The starting design is a 117-residue nanobody (VHH) set against GrpE from Chitinophaga, which it meets with its CDR loops and part of its framework.

Target sequence: MDPLLTLHIRIINQVFELDKKTTAKPELLSLQRNIDRIKQHFEEAGYTILNPLGEPYRETRVDYEASITGDMAAEMEIVNVIKPVVYYTEGGQKSILQKGVVIAAAK

Starting design: EVQLVESGGGLVQPGGSLTLSCAASGFTISSSFMAWYRQAPGKKRELVAYIDSDGSTNYMKSVKGRFTISRDNAKNSVYLQMNSLRAEDTAVYYCAALPYDDPDNYWGQGTLVTVSS

Folding the sequences together gives this model.
Amino acid sequence: MDPLLTLHIRIINQVFELDKKTTAKPELLSLQRNIDRIKQHFEEAGYTILNPLGEPYRETRVDYEASITGDMAAEMEIVNVIKPVVYYTEGGQKSILQKGVVIAAAK
Amino acid sequence: EVQLVESGGGLVQPGGSLTLSCAASGFTISSSFMAWYRQAPGKKRELVAYIDSDGSTNYMKSVKGRFTISRDNAKNSVYLQMNSLRAEDTAVYYCAALPYDDPDNYWGQGTLVTVSS
């Protein structure tokens, strides 16, 4: 992978962690604006940062790797997102730069 | 070079206890998501327990109350205390690191736990 793309993914992952930590604490609300703007800059540069938290789990998805916690059930959802899905669009072509790392559980 | 080295597996009778250790080198576990997985012969690898950087933990239902995951950031190590072991706990146990600032995930070589009379 291009070293610059690797650097960008590392920064995106830190921003994702900051977003998770600040969302949980009302006293850090002012930081969310800065985090959102950083995410917007990456999106303007062709990156798509997807947080699949709370979405239905689909075994057929190729854009994340999932681990199951608890019993299998007919309806499963994503209950934790360790790393986001990161796509990069260049010249109209969208590619997966980082598969998400998620944990799924029965609804 | 990132390495995870598991130890502490072995043969134990039902109801017994084992402590698994995972020593990390090439990165600092303090800002990483760490987990234990297991894989029994002919089965898919399953998540057993995880511990986040803030110390929060989670366990699969069948091991909750019997297993405890912990971390020692000073020793750069993660542990799995396994109590009240059952035959169905027989598996190769893997330590995994999911560092937040790295697109890659890392796995150890595994340590075998056999629970048998």

Residues are numbered sequentially along each chain, not by an antibody scheme. All structures and effects on binding described here are computed predictions, and none comes from a laboratory measurement.

The binder's CDR3 lies between a helix and the strands of the target. The backbones of P99, D102 and D104 hydrogen-bond to target K83, as does N105. Along the helix, binder Y100 makes a backbone hydrogen bond to N13 and rests on E17, while binder D101 and P103 lie against Q14 and I9, respectively. On the strands, binder F33, L47, Y50 and L98 cover a hydrophobic patch formed by I82, V101 and I103. Binder Y37 and Y50 hydrogen-bond to target S67 and N80, respectively, and binder K44 forms a salt bridge with target E59. Each design below is built on and compared with the template, meaning the best design so far.

If the binder is given D104S, it will likely bind the target about as well as before. Position 104 hydrogen-bonds to target K83 through its backbone, and serine keeps that bond. The aspartate's charge therefore seems to add little, despite the nearby lysine. The starting design remains the template.

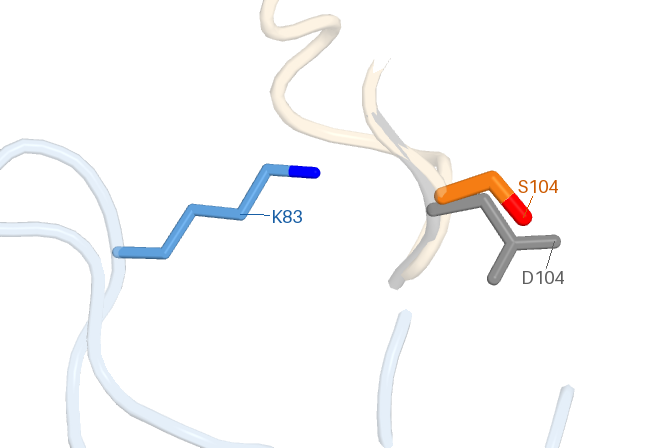
The binder's D104S swap beside target K83, with the old side chain in gray, the new one in orange and the target in blue. Only one of the repeated predictions is pictured each time, with dashes for its possible hydrogen bonds; only those that persist from model to model count as bonds in the text.

In the Y100V variant, the binder's predicted hold on the target is essentially unchanged. Valine preserves the backbone bond to target N13 and the contact with E17, and also touches Q14. A small aliphatic group apparently serves here as well as the aromatic ring, and the swap is not kept.

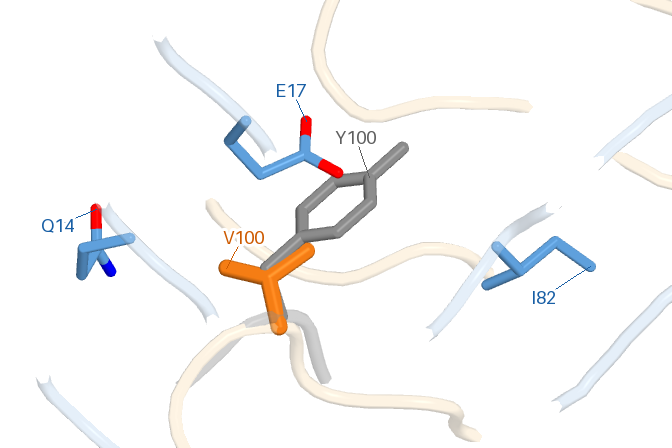
Y100V on the binder, with target Q14, E17 and I82.

The Y100L+N105S pair is predicted to be neutral with respect to affinity. Leucine lies against target N13, Q14 and E17 without the backbone bond to N13. The short serine makes no lasting contact, and binder D104 also loses its bond to target K83. New hydrogen bonds from binder N58 to target T69 and from binder D101 to target Q14 may offset these losses. Neither swap is retained.

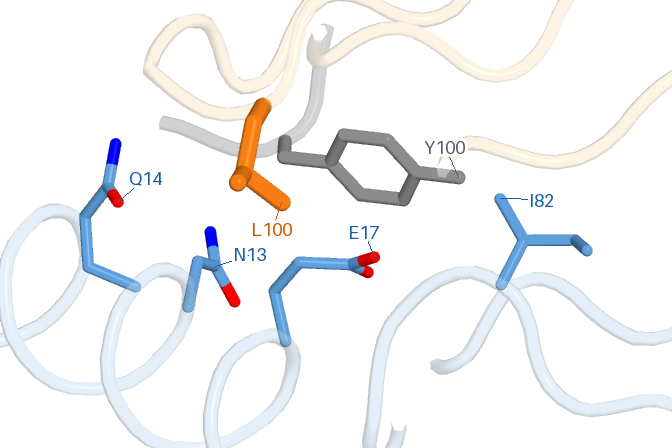
Y100L on the binder, with target N13, Q14, E17 and I82.

Given D102E, the binder will likely bind much as the template does. Glutamate keeps the charge, adds a methylene group and makes the same backbone bond to target K83. A main-chain contact is plausibly indifferent to this extra length, and the template stands.

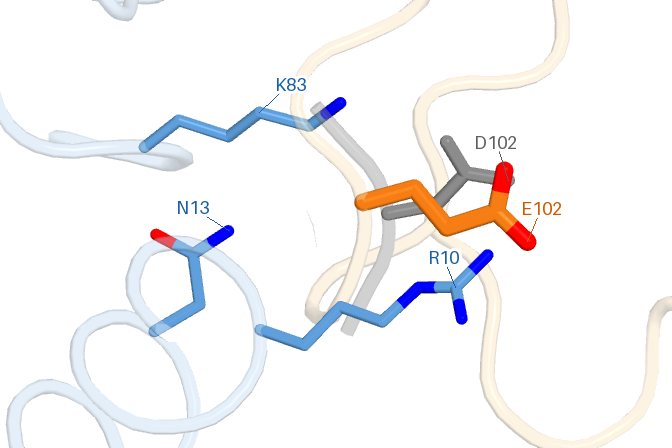
The D102E swap near target R10, N13 and K83.

In the Y59T variant, modelled binding stays about the same. This CDR2 tyrosine only grazes target T69, and threonine has no steady partner, so there seems to be little to lose. Binder Y100 gains a contact with target I82, but the swap is not carried forward.

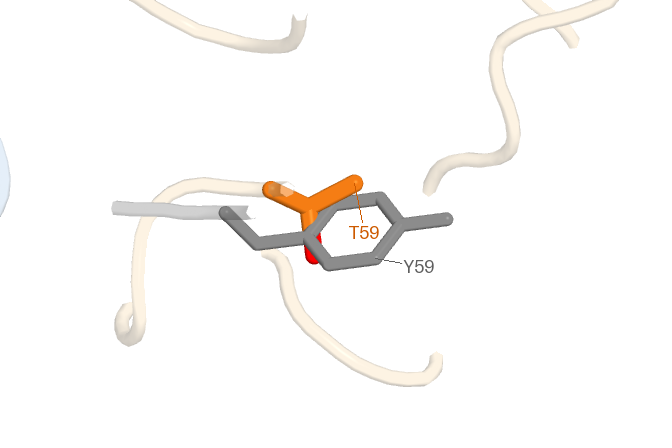
Y59T on the binder, with no target residue close enough to be drawn.

The F33H+L98V combination has little effect on predicted affinity. In CDR1, histidine keeps the contact with target I82, gives up I103 and hydrogen-bonds to E17. In CDR3, the shorter valine touches target I82 and K83 instead of I82 and V101, while binder D54 gains a salt bridge with target K21. Polar gains may balance the lost hydrophobic packing, and the template is unchanged.

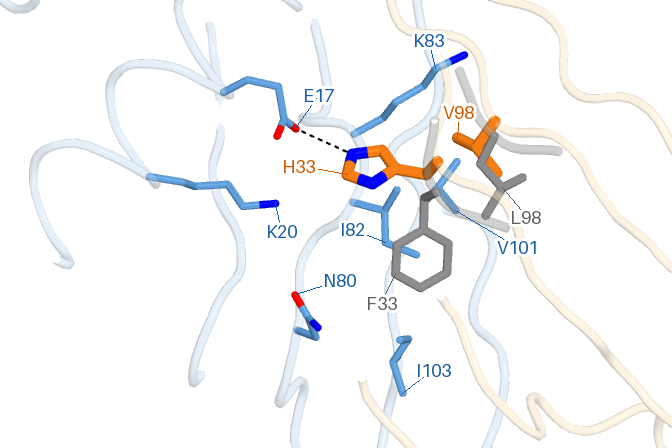
F33H and L98V among target residues including E17, I82, K83, V101 and I103.

If the binder receives D101Y+P103H, it is expected to bind about equally well. Tyrosine rests on target Q14 as aspartate does, histidine touches target M1 in place of I9, and binder Y100 picks up target I82. The contacts appear to be rearranged without net benefit, so both swaps are set aside.

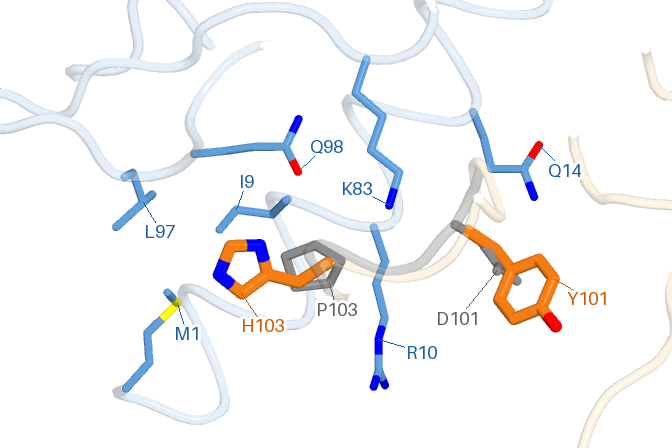
D101Y and P103H, with target residues including M1, I9, R10 and Q14.

In the Y50S+P103D variant, the predicted hold on the target is weaker. The complex cannot be placed with confidence, so only the old contacts offer an explanation. Serine removes the CDR2 side chain that covers target I103 and hydrogen-bonds to N80, and aspartate puts a charge where proline meets the hydrophobic target I9. Either could be costly, and neither is adopted.

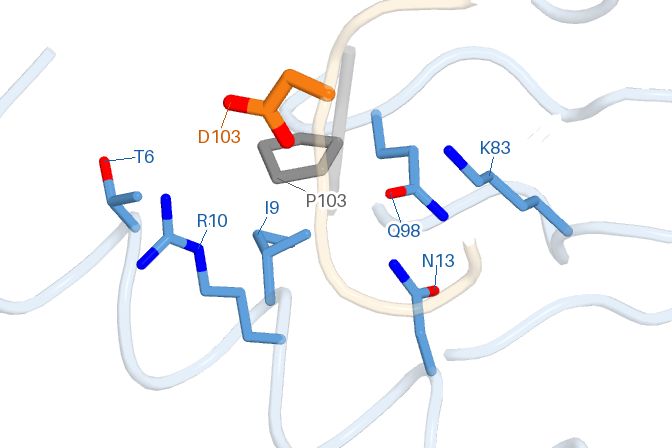
P103D on the binder, with target residues including T6, I9, R10 and N13.

The L98F swap greatly enhances predicted affinity for the target. Leucine at this CDR3 position contacts target I82 and V101, whereas phenylalanine settles against V101. A broad, rigid ring may fit this hydrophobic strand surface more closely, although the contacts alone do not explain so large a gain. This design becomes the template.

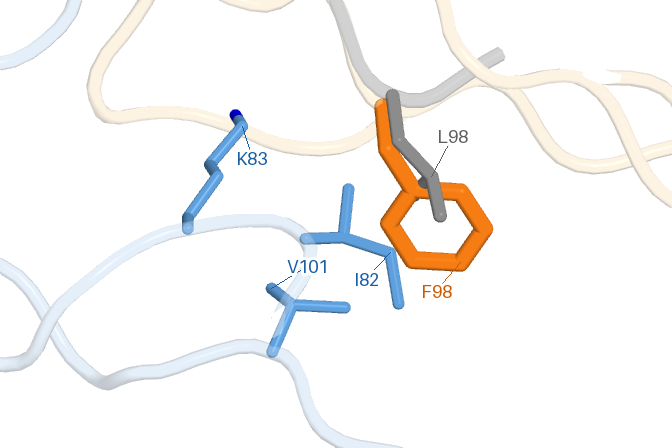
The L98F swap facing target I82, K83 and V101.

If this template is given F33L, it will likely bind the target worse. Both side chains lie against target I82, and binder F98 now touches I82 as well. Leucine may suit the local shape less well, but no lost contact accounts for the decline. The template keeps F33.

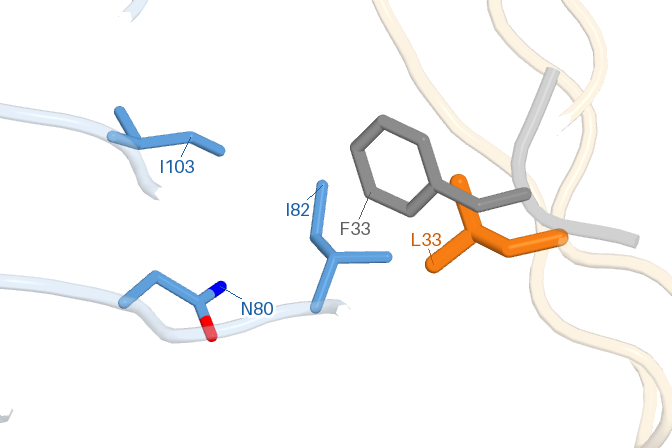
F33L on the binder, with target N80, I82 and I103.

In the N58L+Y100F variant, the computed hold on the target weakens. Position 58 in CDR2 still only brushes target T69, and phenylalanine retains the tyrosine's contacts with target N13 and E17. Elsewhere, binder D52 comes close to the similarly charged target E17, and binder L47 leaves target S67. Binder F98 gains target I82, and binder D101 trades packing on target Q14 for a hydrogen bond. The cost may lie in these shifts, but it cannot be assigned to either swap, and both are dropped.

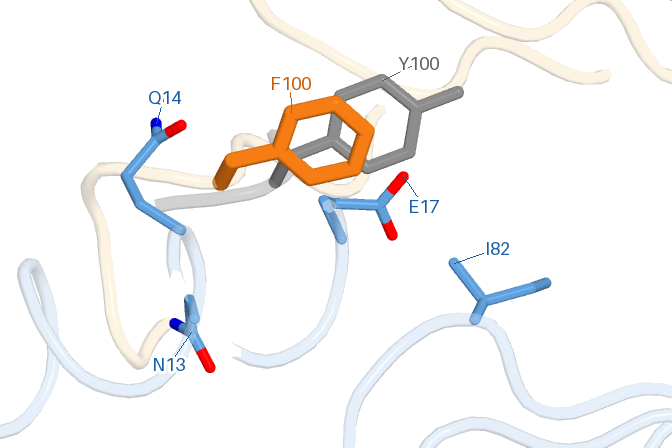
Y100F on the binder, with target N13, Q14, E17 and I82.

The Y50F swap reduces predicted affinity. The ring still covers target I103, but binder D52 approaches target E17 and binder D101 loses its contact with target Q14. Only a hydroxyl is removed, which suggests that this group is useful. Y50 hydrogen-bonds to target N80 in the starting design, though not in the present template, so the reason is uncertain. Tyrosine stays.

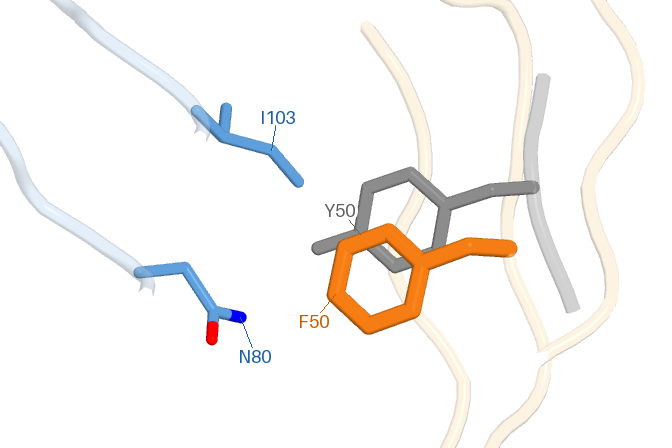
The Y50F swap beside target N80 and I103.

With N105Q, the binder is expected to bind less well. Asparagine at this CDR3 position hydrogen-bonds to target K83, while glutamine bonds to target E65 instead. The extra methylene seems to carry the amide away from the lysine around which the loop gathers, and the swap is not kept.

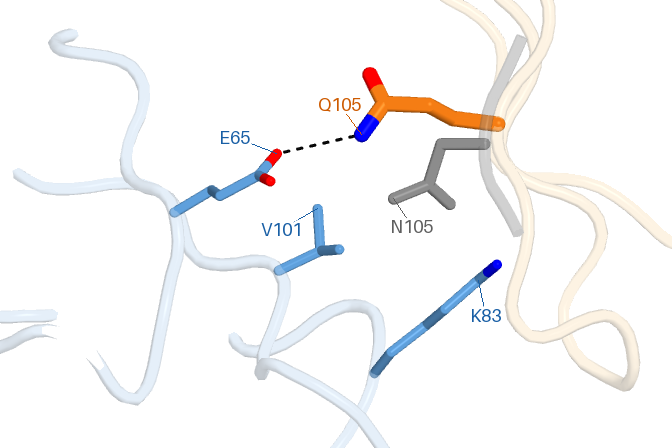
N105Q on the binder, with target E65, K83 and V101.

In the F33V+P103V variant, the binder's predicted hold is stronger. The valines keep their predecessors' partners, target I82 for position 33 and target I9 for position 103, and their branched hydrocarbon side chains plausibly suit these isoleucines. Binder L47 gains a backbone-to-backbone hydrogen bond with target I68, and binder D52 forms a salt bridge with target K20 while nearing E17. Packing is lost between binder L47, Y50 and D101 and target S67, I103 and R10, respectively. This comparison cannot divide the credit, and both swaps join L98F in the template.

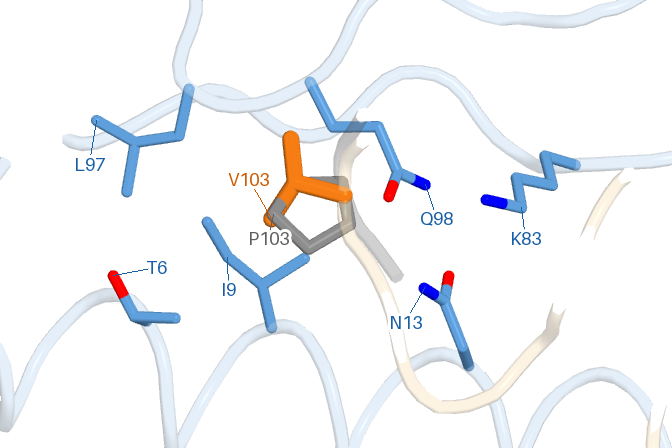
P103V on the binder, with target residues including T6, I9, L97 and Q98.

The S31D swap enhances modelled affinity. Aspartate keeps this CDR1 position's hydrogen bond to target Q14, and binder Y100 gains packing against target K20. A carboxylate may accept the hydrogen bond more strongly than a hydroxyl does. The gain comes despite the new charge lying near target E17 and the loss of the salt bridge between binder K44 and target E59. D31 enters the template.

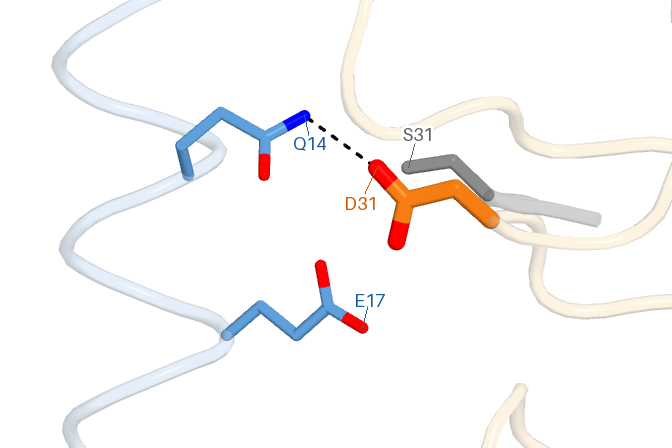
The S31D swap beside target Q14 and E17.

If the updated template is given N105Q, it will likely bind far worse. Glutamine again loses the bond to target K83, this time resting on V101. Binder D52 loses its salt bridge with target K20, and binder S53 its hydrogen bond to target E17. Binder D31 moves clear of E17, Y100 bonds to it, and K44 regains target E59, evidently without making up the difference. The damage seems to spread from CDR3 into CDR2, and N105 stays.

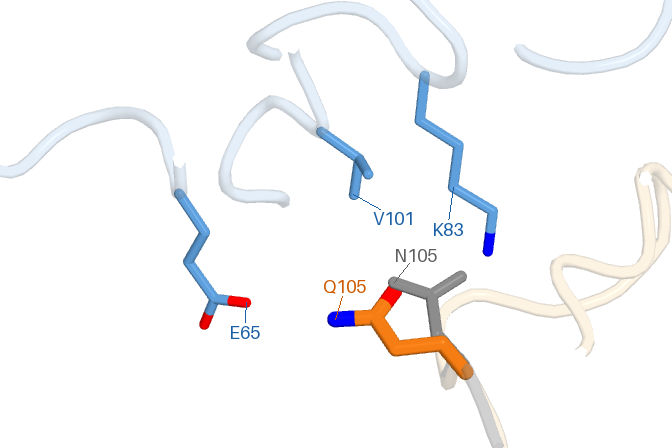
N105Q in the updated template, with target E65, K83 and V101.

In the V103P variant, the predicted hold on the target is much weaker. The restored proline still touches target I9, but binder D102 loses its backbone bond to target N13, S53 its bond to target K21, and Y100 its packing on target K20. Binder K44 pairs with target E59 again, and D101 rests on target R10. Proline restricts the backbone and lacks an amide hydrogen, so it may keep the loop from settling against the helix. This reversal isolates the value of V103 in the present template, which retains it.

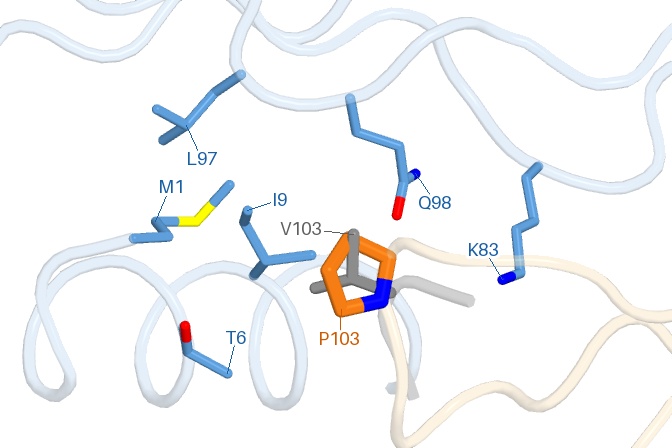
V103P on the binder, with target residues including M1, T6, I9 and K83.

The P99D swap sharply reduces predicted affinity. The backbone bond to target K83 survives, but binder Y50 shifts its packing from target N80 to I103 and Y100 leaves target K20, while K44 regains target E59. Proline's rigidity may help shape CDR3 at this position, or a carboxylate may be costly to bury even beside a lysine. The swap is rejected.

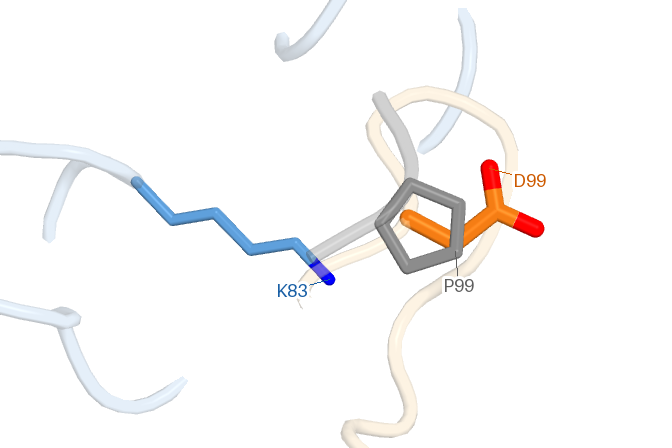
The P99D swap beside target K83.

The best design overall carries S31D+F33V+L98F+P103V. It is predicted to bind far better than the starting design, and its interface is modelled with confidence.

Final design: EVQLVESGGGLVQPGGSLTLSCAASGFTISDSVMAWYRQAPGKKRELVAYIDSDGSTNYMKSVKGRFTISRDNAKNSVYLQMNSLRAEDTAVYYCAAFPYDDVDNYWGQGTLVTVSS

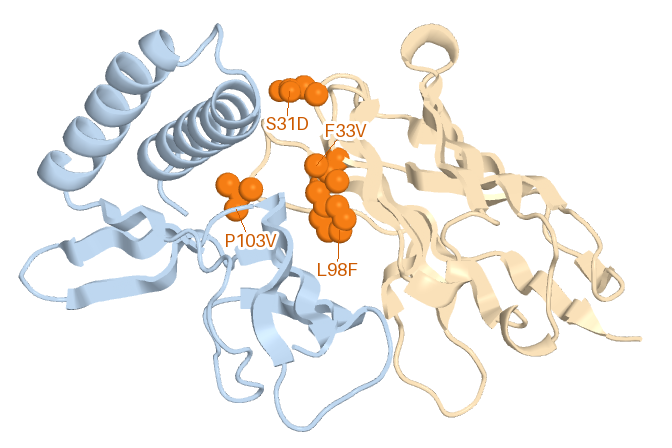
The whole final complex, with the target in pale blue, the binder in pale orange and the side chains that differ from the start as orange spheres.

Against this target, the predictions favor a CDR3 that surrounds target K83 with hydrogen bonds and places hydrophobic groups on either side. Binder position 98 does best with phenylalanine over target I82 and V101, and position 103 with valine against target I9. Proline is preferred at 99 and the short amide of asparagine at 105. Positions 100, 102 and 104 hydrogen-bond through their backbones and tolerate the single swaps tried in the starting design.

Around that core, the predictions favor polar binder residues facing the target helix: aspartate at 31 for Q14, with D52 and S53 reaching K20, E17 and K21. On the strand side, the binder keeps tyrosine at 50 for target N80, while framework Y37 and L47 engage target S67 and I68. Valine at binder position 33 is compatible with target I82, though its own contribution is not isolated.

The changes to avoid in the binder are aspartate at 99, a return to proline at 103, glutamine at 105, leucine at 33 and removal of the hydroxyl at 50. Charge pairing alone is a poor guide, since the salt bridge from binder K44 to target E59 appears in designs predicted to bind much more weakly, whereas the best design lacks it and tolerates aspartates near target E17.